The antibody covers a mixed patch on the target, a response regulator from Chloroflexota. Two helices supply a combination of greasy and charged side chains. Between them, strands and loops offer a mostly nonpolar floor with an arginine at its edge. Response regulators are the receiving half of bacterial two-component signalling systems.

Target sequence: MADAIMIVDDDRDFRTTLHEISQDEGWGVVSTEDGYQAIQLASMSPFDLVFMDIRMPGIDGVETFLKIKETLPECMVVMMTGHADQSLIKKALREGAITCLRKPVSIEQVLEIASKALPQR

Starting design, heavy chain (HC) and light chain (LC): VH: QVQLVESGGGLVKPGGSLRLSCAASGFLIVFFDFTWIRQAPGQGLEWVSYISTDGSTIYYADSVKGRFTISRDNAKNSLFLQMNSLRVEDTAVYYCARGIYQGTLDVWGQGTTVTVSS VL: DIQMTQSPSSLSASVGDRVTITCRASQSIEDDLNWYQQKPGKAPKLLIYAADFLLSGVPSRFSGSGSGTDFTLTISSLQPEDFATYYCQQSYDPEHVTFGQGTRLEIK

Backbone model:
Amino acid sequence: MADAIMIVDDDRDFRTTLHEISQDEGWGVVSTEDGYQAIQLASMSPFDLVFMDIRMPGIDGVETFLKIKETLPECMVVMMTGHADQSLIKKALREGAITCLRKPVSIEQVLEIASKALPQR
Amino acid sequence: QVQLVESGGGLVKPGGSLRLSCAASGFLIVFFDFTWIRQAPGQGLEWVSYISTDGSTIYYADSVKGRFTISRDNAKNSLFLQMNSLRVEDTAVYYCARGIYQGTLDVWGQGTTVTVSS
Amino acid sequence: DIQMTQSPSSLSASVGDRVTITCRASQSIEDDLNWYQQKPGKAPKLLIYAADFLLSGVPSRFSGSGSGTDFTLTISSLQPEDFATYYCQQSYDPEHVTFGQGTRLEIK
């Protein structure tokens, strides 16, 4: 599988840095800042692991997760949360997100999770 | 099946040491924070220590600071609590617990008993 | 530290009774309050988180309410298996959580 990880986050520096390091590690990584684009990408390619910003303009991370789950029911989703996201956090966990990580989420944390959760290439 | 199993408890004299282990199965610990909680005989629940998902943030209760060390091995899917300079007041059942949402402890082990007695 | 105070310390009630246990925080913890049930010889079990969110698989007779400093656990119709000790716990400081002293619920 060429693409294993999707990052949905509006922080360009975080996305760019993770993309570069993940390519060096041999992971297939796709990143986007847009929940609608994330849904479209999930319909075109199977992803194993998604890191999802829970609050985004337009469509939020939980609504995005629910749509992705329709096409990728086995995909592991980790929400990235800020302060005062309680109602979205409750909904995400009820709907099957693995966990909600408090921002800032470090690059090392993402890579450690990926290295343990993903099949060997 | 999601499970945590503590081990390593026992009887030890004051000043002694024990190392507790917490083995996880049915899930990967790399996704979660962990907390050690203890309960003395006939008493309530007392927080002992916390470790973040990557181990970069660690905190201890004042009563154990400098004597206990929490650690995690994400590759072995296990947590540890090294307990040194044990005191009689450390006598308790020790639980490890998984943090799913901001200190919400949704999975607990069965506990392991530590008895510190001369 | 955020101190959590439960009331009452113990309570006797009959099957079918409505039971209320309260928890007060020493400062506002917003809605970051969890409730646990512990039966003798067993580990605690999470019932409610975020003050009022009932965990999947927990009977609907359990409910939680409150925000800020004052919180309540209610059992609408007590059953024999609800005989246990109940703890509140703040998660407002998730890196240094604290528990109430517990409320022992006994059957008359």

Antibody residues were numbered sequentially along each chain. Every structure and every outcome described here came from a structure prediction model; no assay measured any of them.

In the starting design, HC Phe31 sat in a nonpolar pocket formed by target residues Val78, Ile98, Ile113 and Ala117. HC Leu28 and Val30 lay beside it, against the helix that carries Glu112, Ile113, Lys116 and Ala117. HC Thr53 hydrogen-bonded to Gln109. On the other helix, HC Ile100 and Tyr101 met Leu93 and Ile89, while the light chain approached Gln86, Lys90 and Arg94. Each variant below was built on the best design so far, called the template.

### Variant 1: LC Tyr49Trp

With LC Tyr49Trp, the binder was predicted to bind the target more avidly than the starting design, and the edit was carried into the template. Position 49 is a framework residue next to CDR-L2. The original tyrosine made only slight contact with target Lys90 and Leu93, whereas the tryptophan rested firmly against both. The likely reason is size: a larger aromatic surface could cover the leucine and the nonpolar part of the lysine side chain.

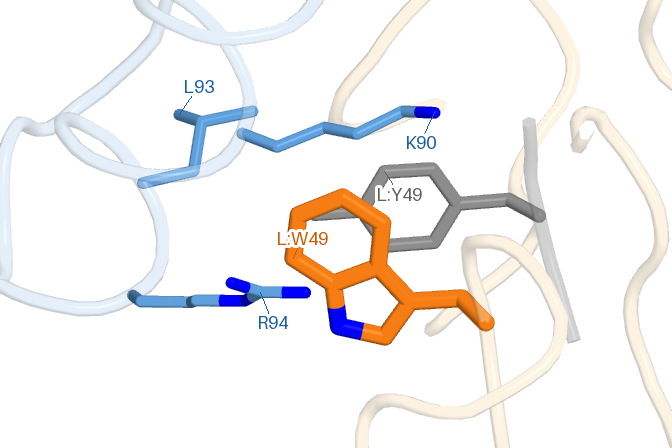
LC Tyr49Trp near target residues Lys90, Leu93 and Arg94, with the old side chain in gray, the new one in orange and the target's residues in blue. Only one of the repeated predictions is pictured each time, with dashes for its possible hydrogen bonds; the text follows the consensus of the predictions, so the two can differ.

### Variant 2: HC Ile100Leu, LC Asp31Glu and LC Pro94Leu

When HC Ile100Leu, LC Asp31Glu and LC Pro94Leu were introduced together, the modelled complex was tighter, and all three edits joined the template. In CDR-H3, the backbone hydrogen bond from HC residue 100 to target Thr99 gave way to side-chain contact with Leu93. In CDR-L1, Asp31 had formed a salt bridge with Lys90, but Glu31 only grazed Lys90 and Gln86. LC residue 94, in CDR-L3, had no steady contact before or after. Elsewhere, HC Thr53 gained contact with Leu101, HC Asp54 with Gln109 and HC Asn74 with Glu112. Leucine beside leucine is a sound nonpolar match, but the gain could not be assigned to any one edit.

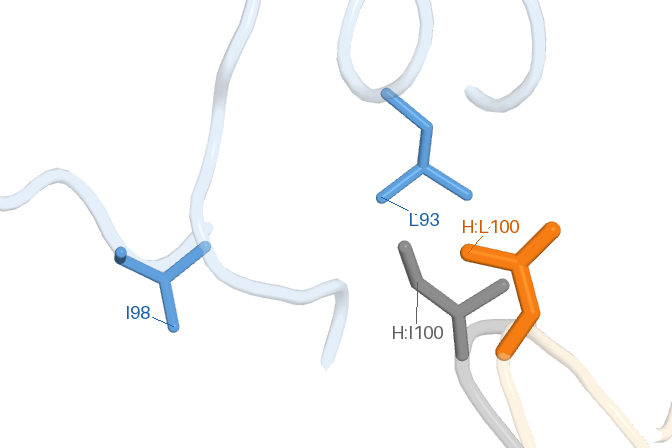
HC Ile100Leu near target residues Leu93 and Ile98.

### Variant 3: HC Phe31Tyr

Under the HC Phe31Tyr variant, interaction with the target was predicted to be strongly disfavoured, so the template was kept. Phe31, in CDR-H1, touched Val78, Ile98, Thr99, Ile113 and Ala117, and its backbone hydrogen-bonded to Thr99. Tyrosine kept all of this except the contact with Ala117. Since the aromatic ring remained, the probable cost was the added polar hydroxyl in largely nonpolar surroundings.

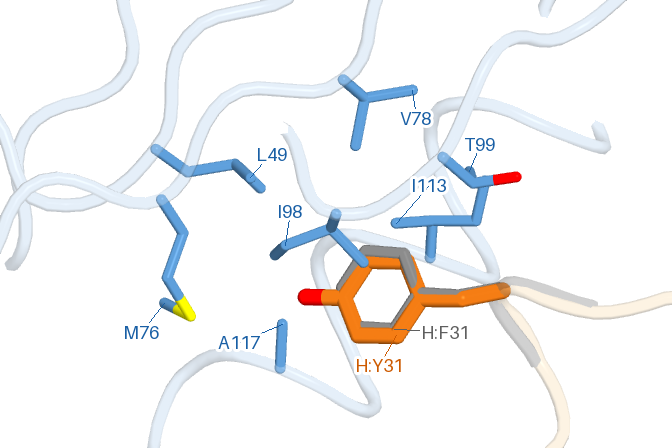
HC Phe31Tyr among target residues Leu49, Met76, Val78, Ile98, Thr99, Ile113 and Ala117.

### Variant 4: HC Phe31Gly, HC Gln102Pro and LC Asp32Gly

With HC Phe31Gly, HC Gln102Pro and LC Asp32Gly, the binder was predicted to bind the target far less avidly, and the template stayed as it was. Gly31 retained only a slight touch on Gln109. Pro102, in CDR-H3, replaced a hydrogen bond to target Arg102 with contact against Ala84 and Arg102, and Gly32, in CDR-L1, lost the hydrogen bond to Gln86. The whole pose moved: HC Val30 left Glu112 and Ile113, and HC Leu28 traded Ala117 for Glu108. New contacts, including a salt bridge from HC Asp33 to Arg102, did not make up the difference. Removing the phenyl group probably emptied the nonpolar pocket, though the three edits were not separated.

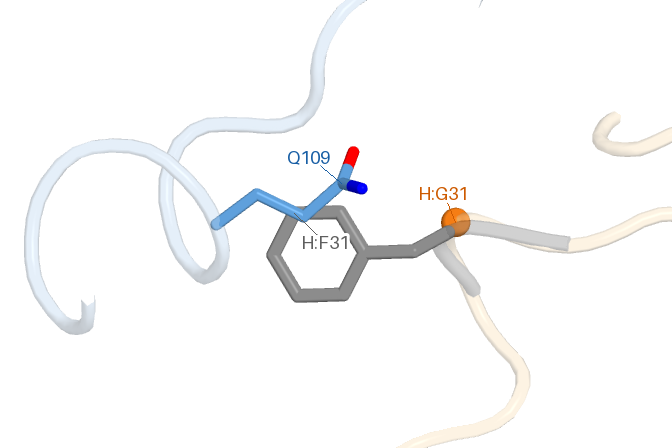
HC Phe31Gly near target residue Gln109, with the old binder laid onto the new pose.

### Variant 5: HC Tyr101Phe

When HC Tyr101Phe was introduced, the modelled complex was about as tight as before, so the template did not change. In the template, Tyr101, in CDR-H3, lay against Ile89. Phenylalanine held that contact and added Leu93 and Cys100. The aromatic ring seemed to supply most of what this position gave at this stage, and the extra contacts brought no predicted benefit.

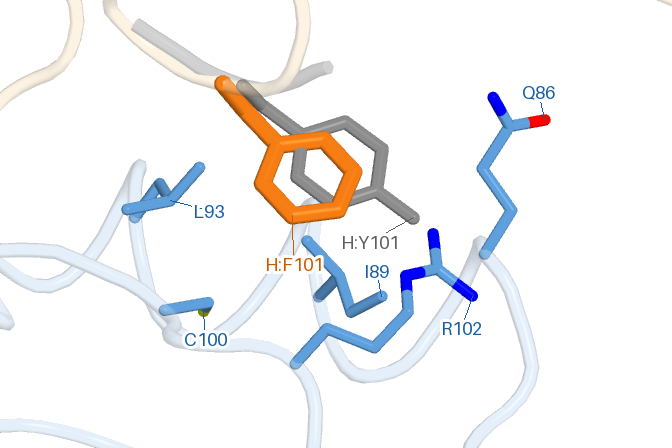
HC Tyr101Phe near target residues Gln86, Ile89, Leu93, Cys100 and Arg102.

### Variant 6: HC Leu28Glu, HC Val30Phe and LC Asp52Glu

Under the HC Leu28Glu, HC Val30Phe and LC Asp52Glu variant, interaction with the target was predicted to be strongly disfavoured, and the template was retained. Before the edits, Leu28 touched Lys116 and Ala117, Val30 touched Glu112, Ile113 and Lys116, and LC Asp52, in CDR-L2, formed a salt bridge with Lys90. Afterwards the model could not place the binder reliably, so the new contacts could not be interpreted. A charged glutamate in place of leucine beside Ala117 may have contributed, but nothing isolated it from the other two edits.

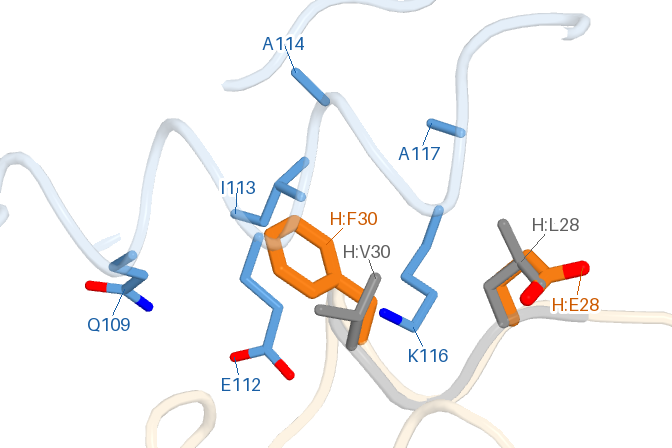
HC Val30Phe and HC Leu28Glu near target residues Gln109, Glu112, Ile113, Ala114, Lys116 and Ala117, with the variant laid onto the earlier design's pose.

### Variant 7: HC Phe31Leu

With HC Phe31Leu, the binder was predicted to bind the target less avidly, and the template was kept. Leucine still reached Val78, Thr99 and Ile113, gained Leu101 and preserved the backbone hydrogen bond to Thr99, but it lost Ile98 and Ala117. Its neighbours shifted too: HC Leu28 left Ala117, HC Val30 exchanged Lys116 for Gln109, and HC Asp54 left Gln109. Leucine is nonpolar but smaller than phenylalanine and has no ring, so it probably filled the pocket less completely.

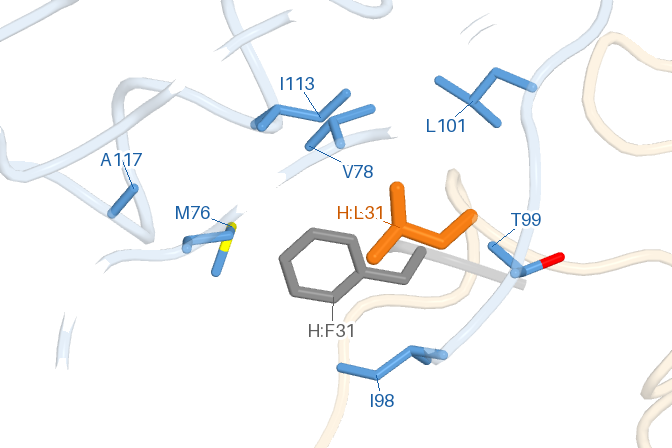
HC Phe31Leu among target residues Met76, Val78, Ile98, Thr99, Leu101, Ile113 and Ala117.

### Variant 8: HC Val30Leu, LC Asp52Ser and LC Phe53Trp

When HC Val30Leu, LC Asp52Ser and LC Phe53Trp were introduced, the modelled complex was far weaker, and the template stood. Leu30 kept Val30's contacts with Glu112, Ile113 and Lys116. Trp53, in CDR-L2, kept Lys90 and Arg94 and added Lys91. Ser52, however, lost the salt bridge to Lys90. That loss of charge pairing is a plausible cause, but LC Asp32 formed a new salt bridge with the same lysine, so the contacts did not settle the matter. HC Phe31 also lost Ala117, HC Thr53 lost Leu101 and HC Asp54 lost Gln109, while HC Tyr101 gained Lys90 and Leu93.

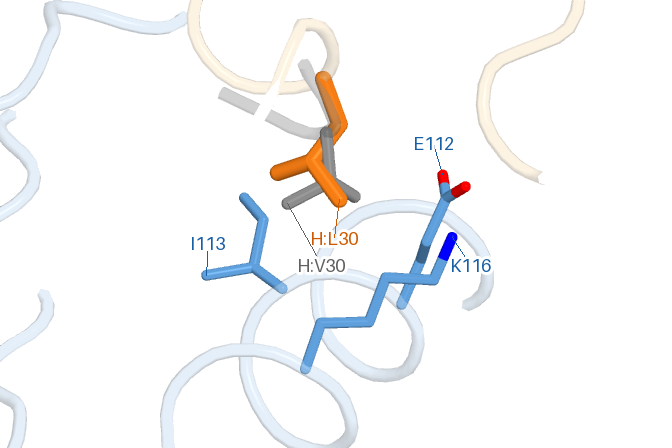
HC Val30Leu near target residues Glu112, Ile113 and Lys116.

### Variant 9: HC Thr53Ser, HC Gln102Glu and LC Asp32Tyr

Under the HC Thr53Ser, HC Gln102Glu and LC Asp32Tyr variant, interaction with the target was predicted to be favoured, and all three edits entered the template. Ser53, in CDR-H2, kept the hydrogen bond to Gln109 but gave up contact with Leu101. Glu102 turned a hydrogen bond with target Arg102 into a salt bridge. LC Tyr32 lay against Gln86, to which Asp32 had hydrogen-bonded. HC Tyr101 gained Cys100, and HC Asn74 lost Glu112. Pairing a negative glutamate with a positive arginine is the most readily explained change, although its share of the gain was not isolated.

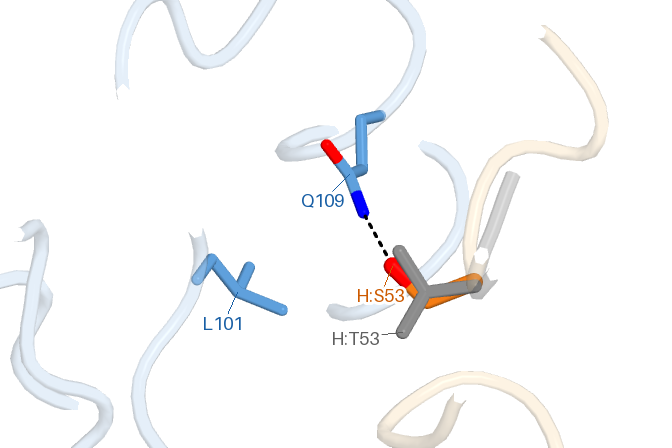
HC Thr53Ser near target residues Leu101 and Gln109.

### Variant 10: LC Tyr32Met

With LC Tyr32Met, the binder was predicted to bind the target about as avidly as before, and Tyr32 stayed in the template. Tyrosine rested against Gln86, while methionine hardly reached it. Losing this contact cost nothing noticeable in the prediction, which suggests that an aromatic ring was not essential here.

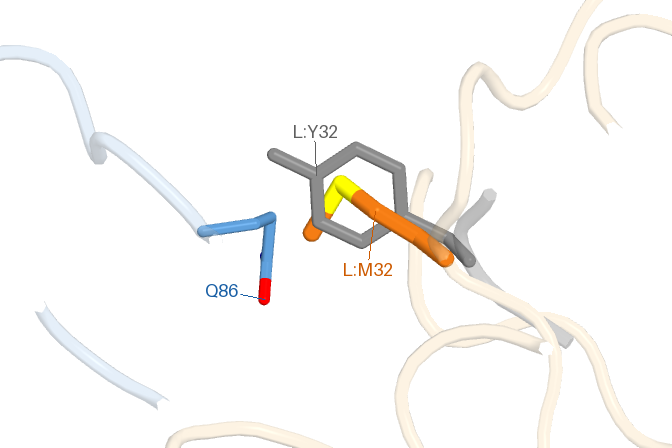
LC Tyr32Met near target residue Gln86.

### Variant 11: HC Leu28Asn, HC Phe31Pro and HC Tyr101Pro

When HC Leu28Asn, HC Phe31Pro and HC Tyr101Pro were introduced, the modelled complex was far weaker, so the template was kept. The template's Leu28 touched Ala117, Phe31 filled its pocket, and Tyr101 met Ile89 and Cys100. With the edits, no trustworthy placement emerged. The variant gave up two aromatic side chains and a nonpolar one at once, a likely reason for the loss, but the edits could not be ranked against each other.

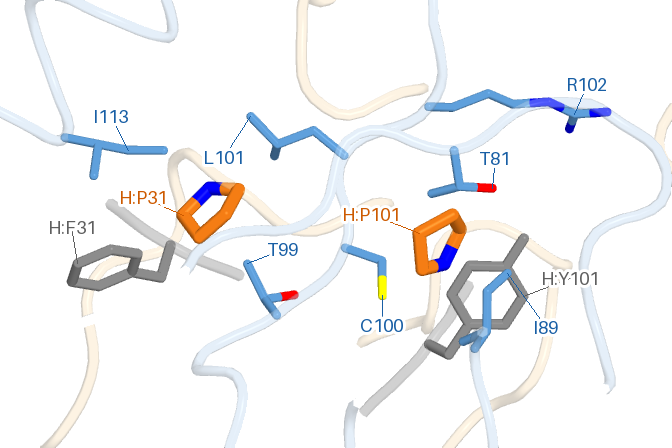
HC Phe31Pro and HC Tyr101Pro near target residues Thr81, Ile89, Thr99, Cys100, Leu101, Arg102 and Ile113.

### Variant 12: HC Leu100Val

Under the HC Leu100Val variant, interaction with the target was predicted to be essentially unaffected, and Leu100 remained in the template. Leucine's contact with Leu93 was exchanged for a backbone hydrogen bond to Thr99. HC Glu102 added side-chain contact with Arg102, and the backbone of LC Ala50 hydrogen-bonded to Lys90. These gains may have offset the smaller nonpolar side chain.

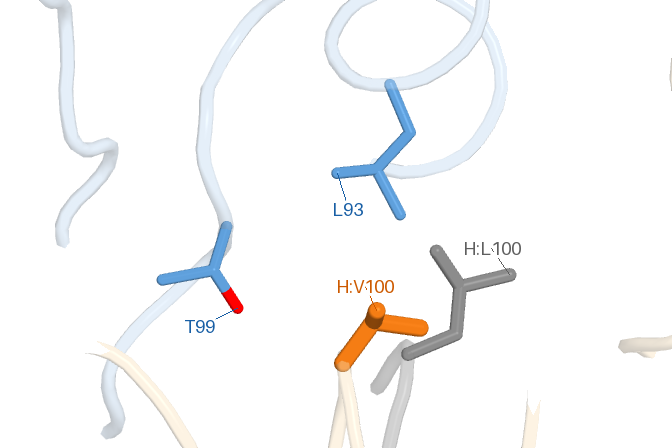
HC Leu100Val near target residues Leu93 and Thr99.

### Variant 13: HC Ser53Met, HC Leu100Ile and LC Tyr32Thr

With HC Ser53Met, HC Leu100Ile and LC Tyr32Thr, the binder was predicted to bind the target far less avidly, and the template was unchanged. Met53 lost the hydrogen bond to Gln109 and lay against Leu101 instead. Ile100 kept Leu93 and gained a backbone hydrogen bond to Thr99. LC Thr32 made only slight contact with Gln86. HC Phe31 also gained a backbone hydrogen bond to Thr99, while HC Phe32 lost its contact there. Replacing a polar serine with nonpolar methionine opposite Gln109 is the likeliest problem, but the bundle left this unproven.

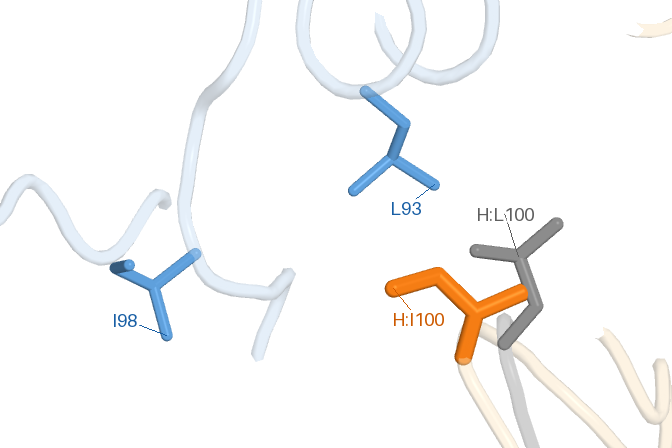
HC Leu100Ile near target residues Leu93 and Ile98.

### Variant 14: HC Thr104Ile

When HC Thr104Ile was introduced, the modelled complex was tighter, and the edit was carried forward. Residue 104, in CDR-H3, had no steady contact with the target before or after. HC Tyr101 gained a hydrogen bond to target Arg102, while LC Phe53 lost contact with Lys90. Any benefit was therefore indirect, and the contacts did not explain it clearly.

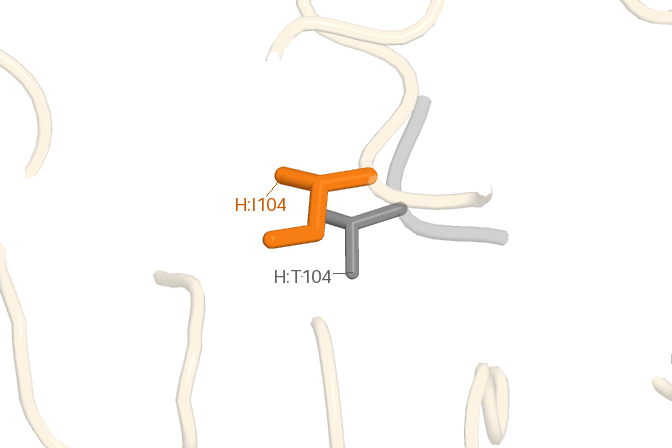
HC Thr104Ile, with no target residue close enough to be drawn.

### What this target wants from a binder

The last variant was the best design overall, and its binding was predicted to be far stronger than that of the starting design.

Final design: VH: QVQLVESGGGLVKPGGSLRLSCAASGFLIVFFDFTWIRQAPGQGLEWVSYISSDGSTIYYADSVKGRFTISRDNAKNSLFLQMNSLRVEDTAVYYCARGLYEGILDVWGQGTTVTVSS VL: DIQMTQSPSSLSASVGDRVTITCRASQSIEEYLNWYQQKPGKAPKLLIWAADFLLSGVPSRFSGSGSGTDFTLTISSLQPEDFATYYCQQSYDLEHVTFGQGTRLEIK

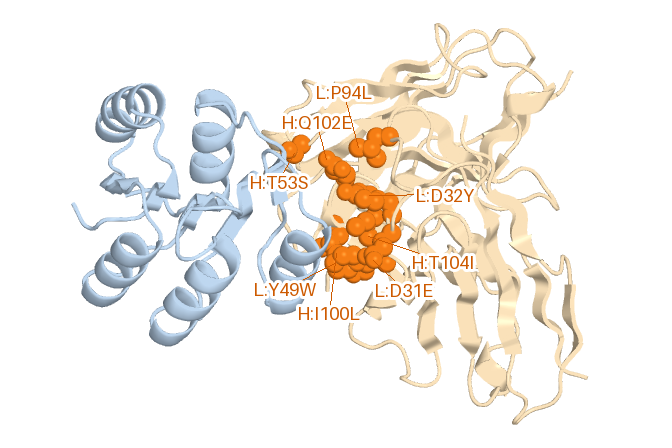
The whole final complex, with the target in pale blue, the binder in pale orange and the side chains that differ from the start as orange spheres.

The predictions most clearly favoured phenylalanine at HC 31, where the pocket called for a side chain both large and wholly nonpolar. Tyrosine and leucine each lost ground there on their own, and glycine and proline appeared only in failed combinations. Beside it, nonpolar HC Leu28 and Val30 suited the Ile113 and Ala117 helix, though their replacements were never tested alone.

At HC 53, a small hydroxyl side chain, serine or threonine, kept the hydrogen bond to Gln109; methionine was best avoided, with some doubt. HC 100 accepted leucine or valine near Leu93. HC 101 worked with tyrosine or phenylalanine, and proline was a poor prospect. An acid at HC 102 suited target Arg102, although the evidence came from a combination.

On the light chain, tryptophan at 49 was favoured on its own against Lys90 and Leu93. Keeping Asp52 to pair with Lys90 looked prudent, since both variants that replaced it did badly alongside other edits. LC 32 was more forgiving, accepting tyrosine or methionine. Isoleucine at HC 104 was also favoured, a reminder that a residue without target contacts can still matter to the prediction.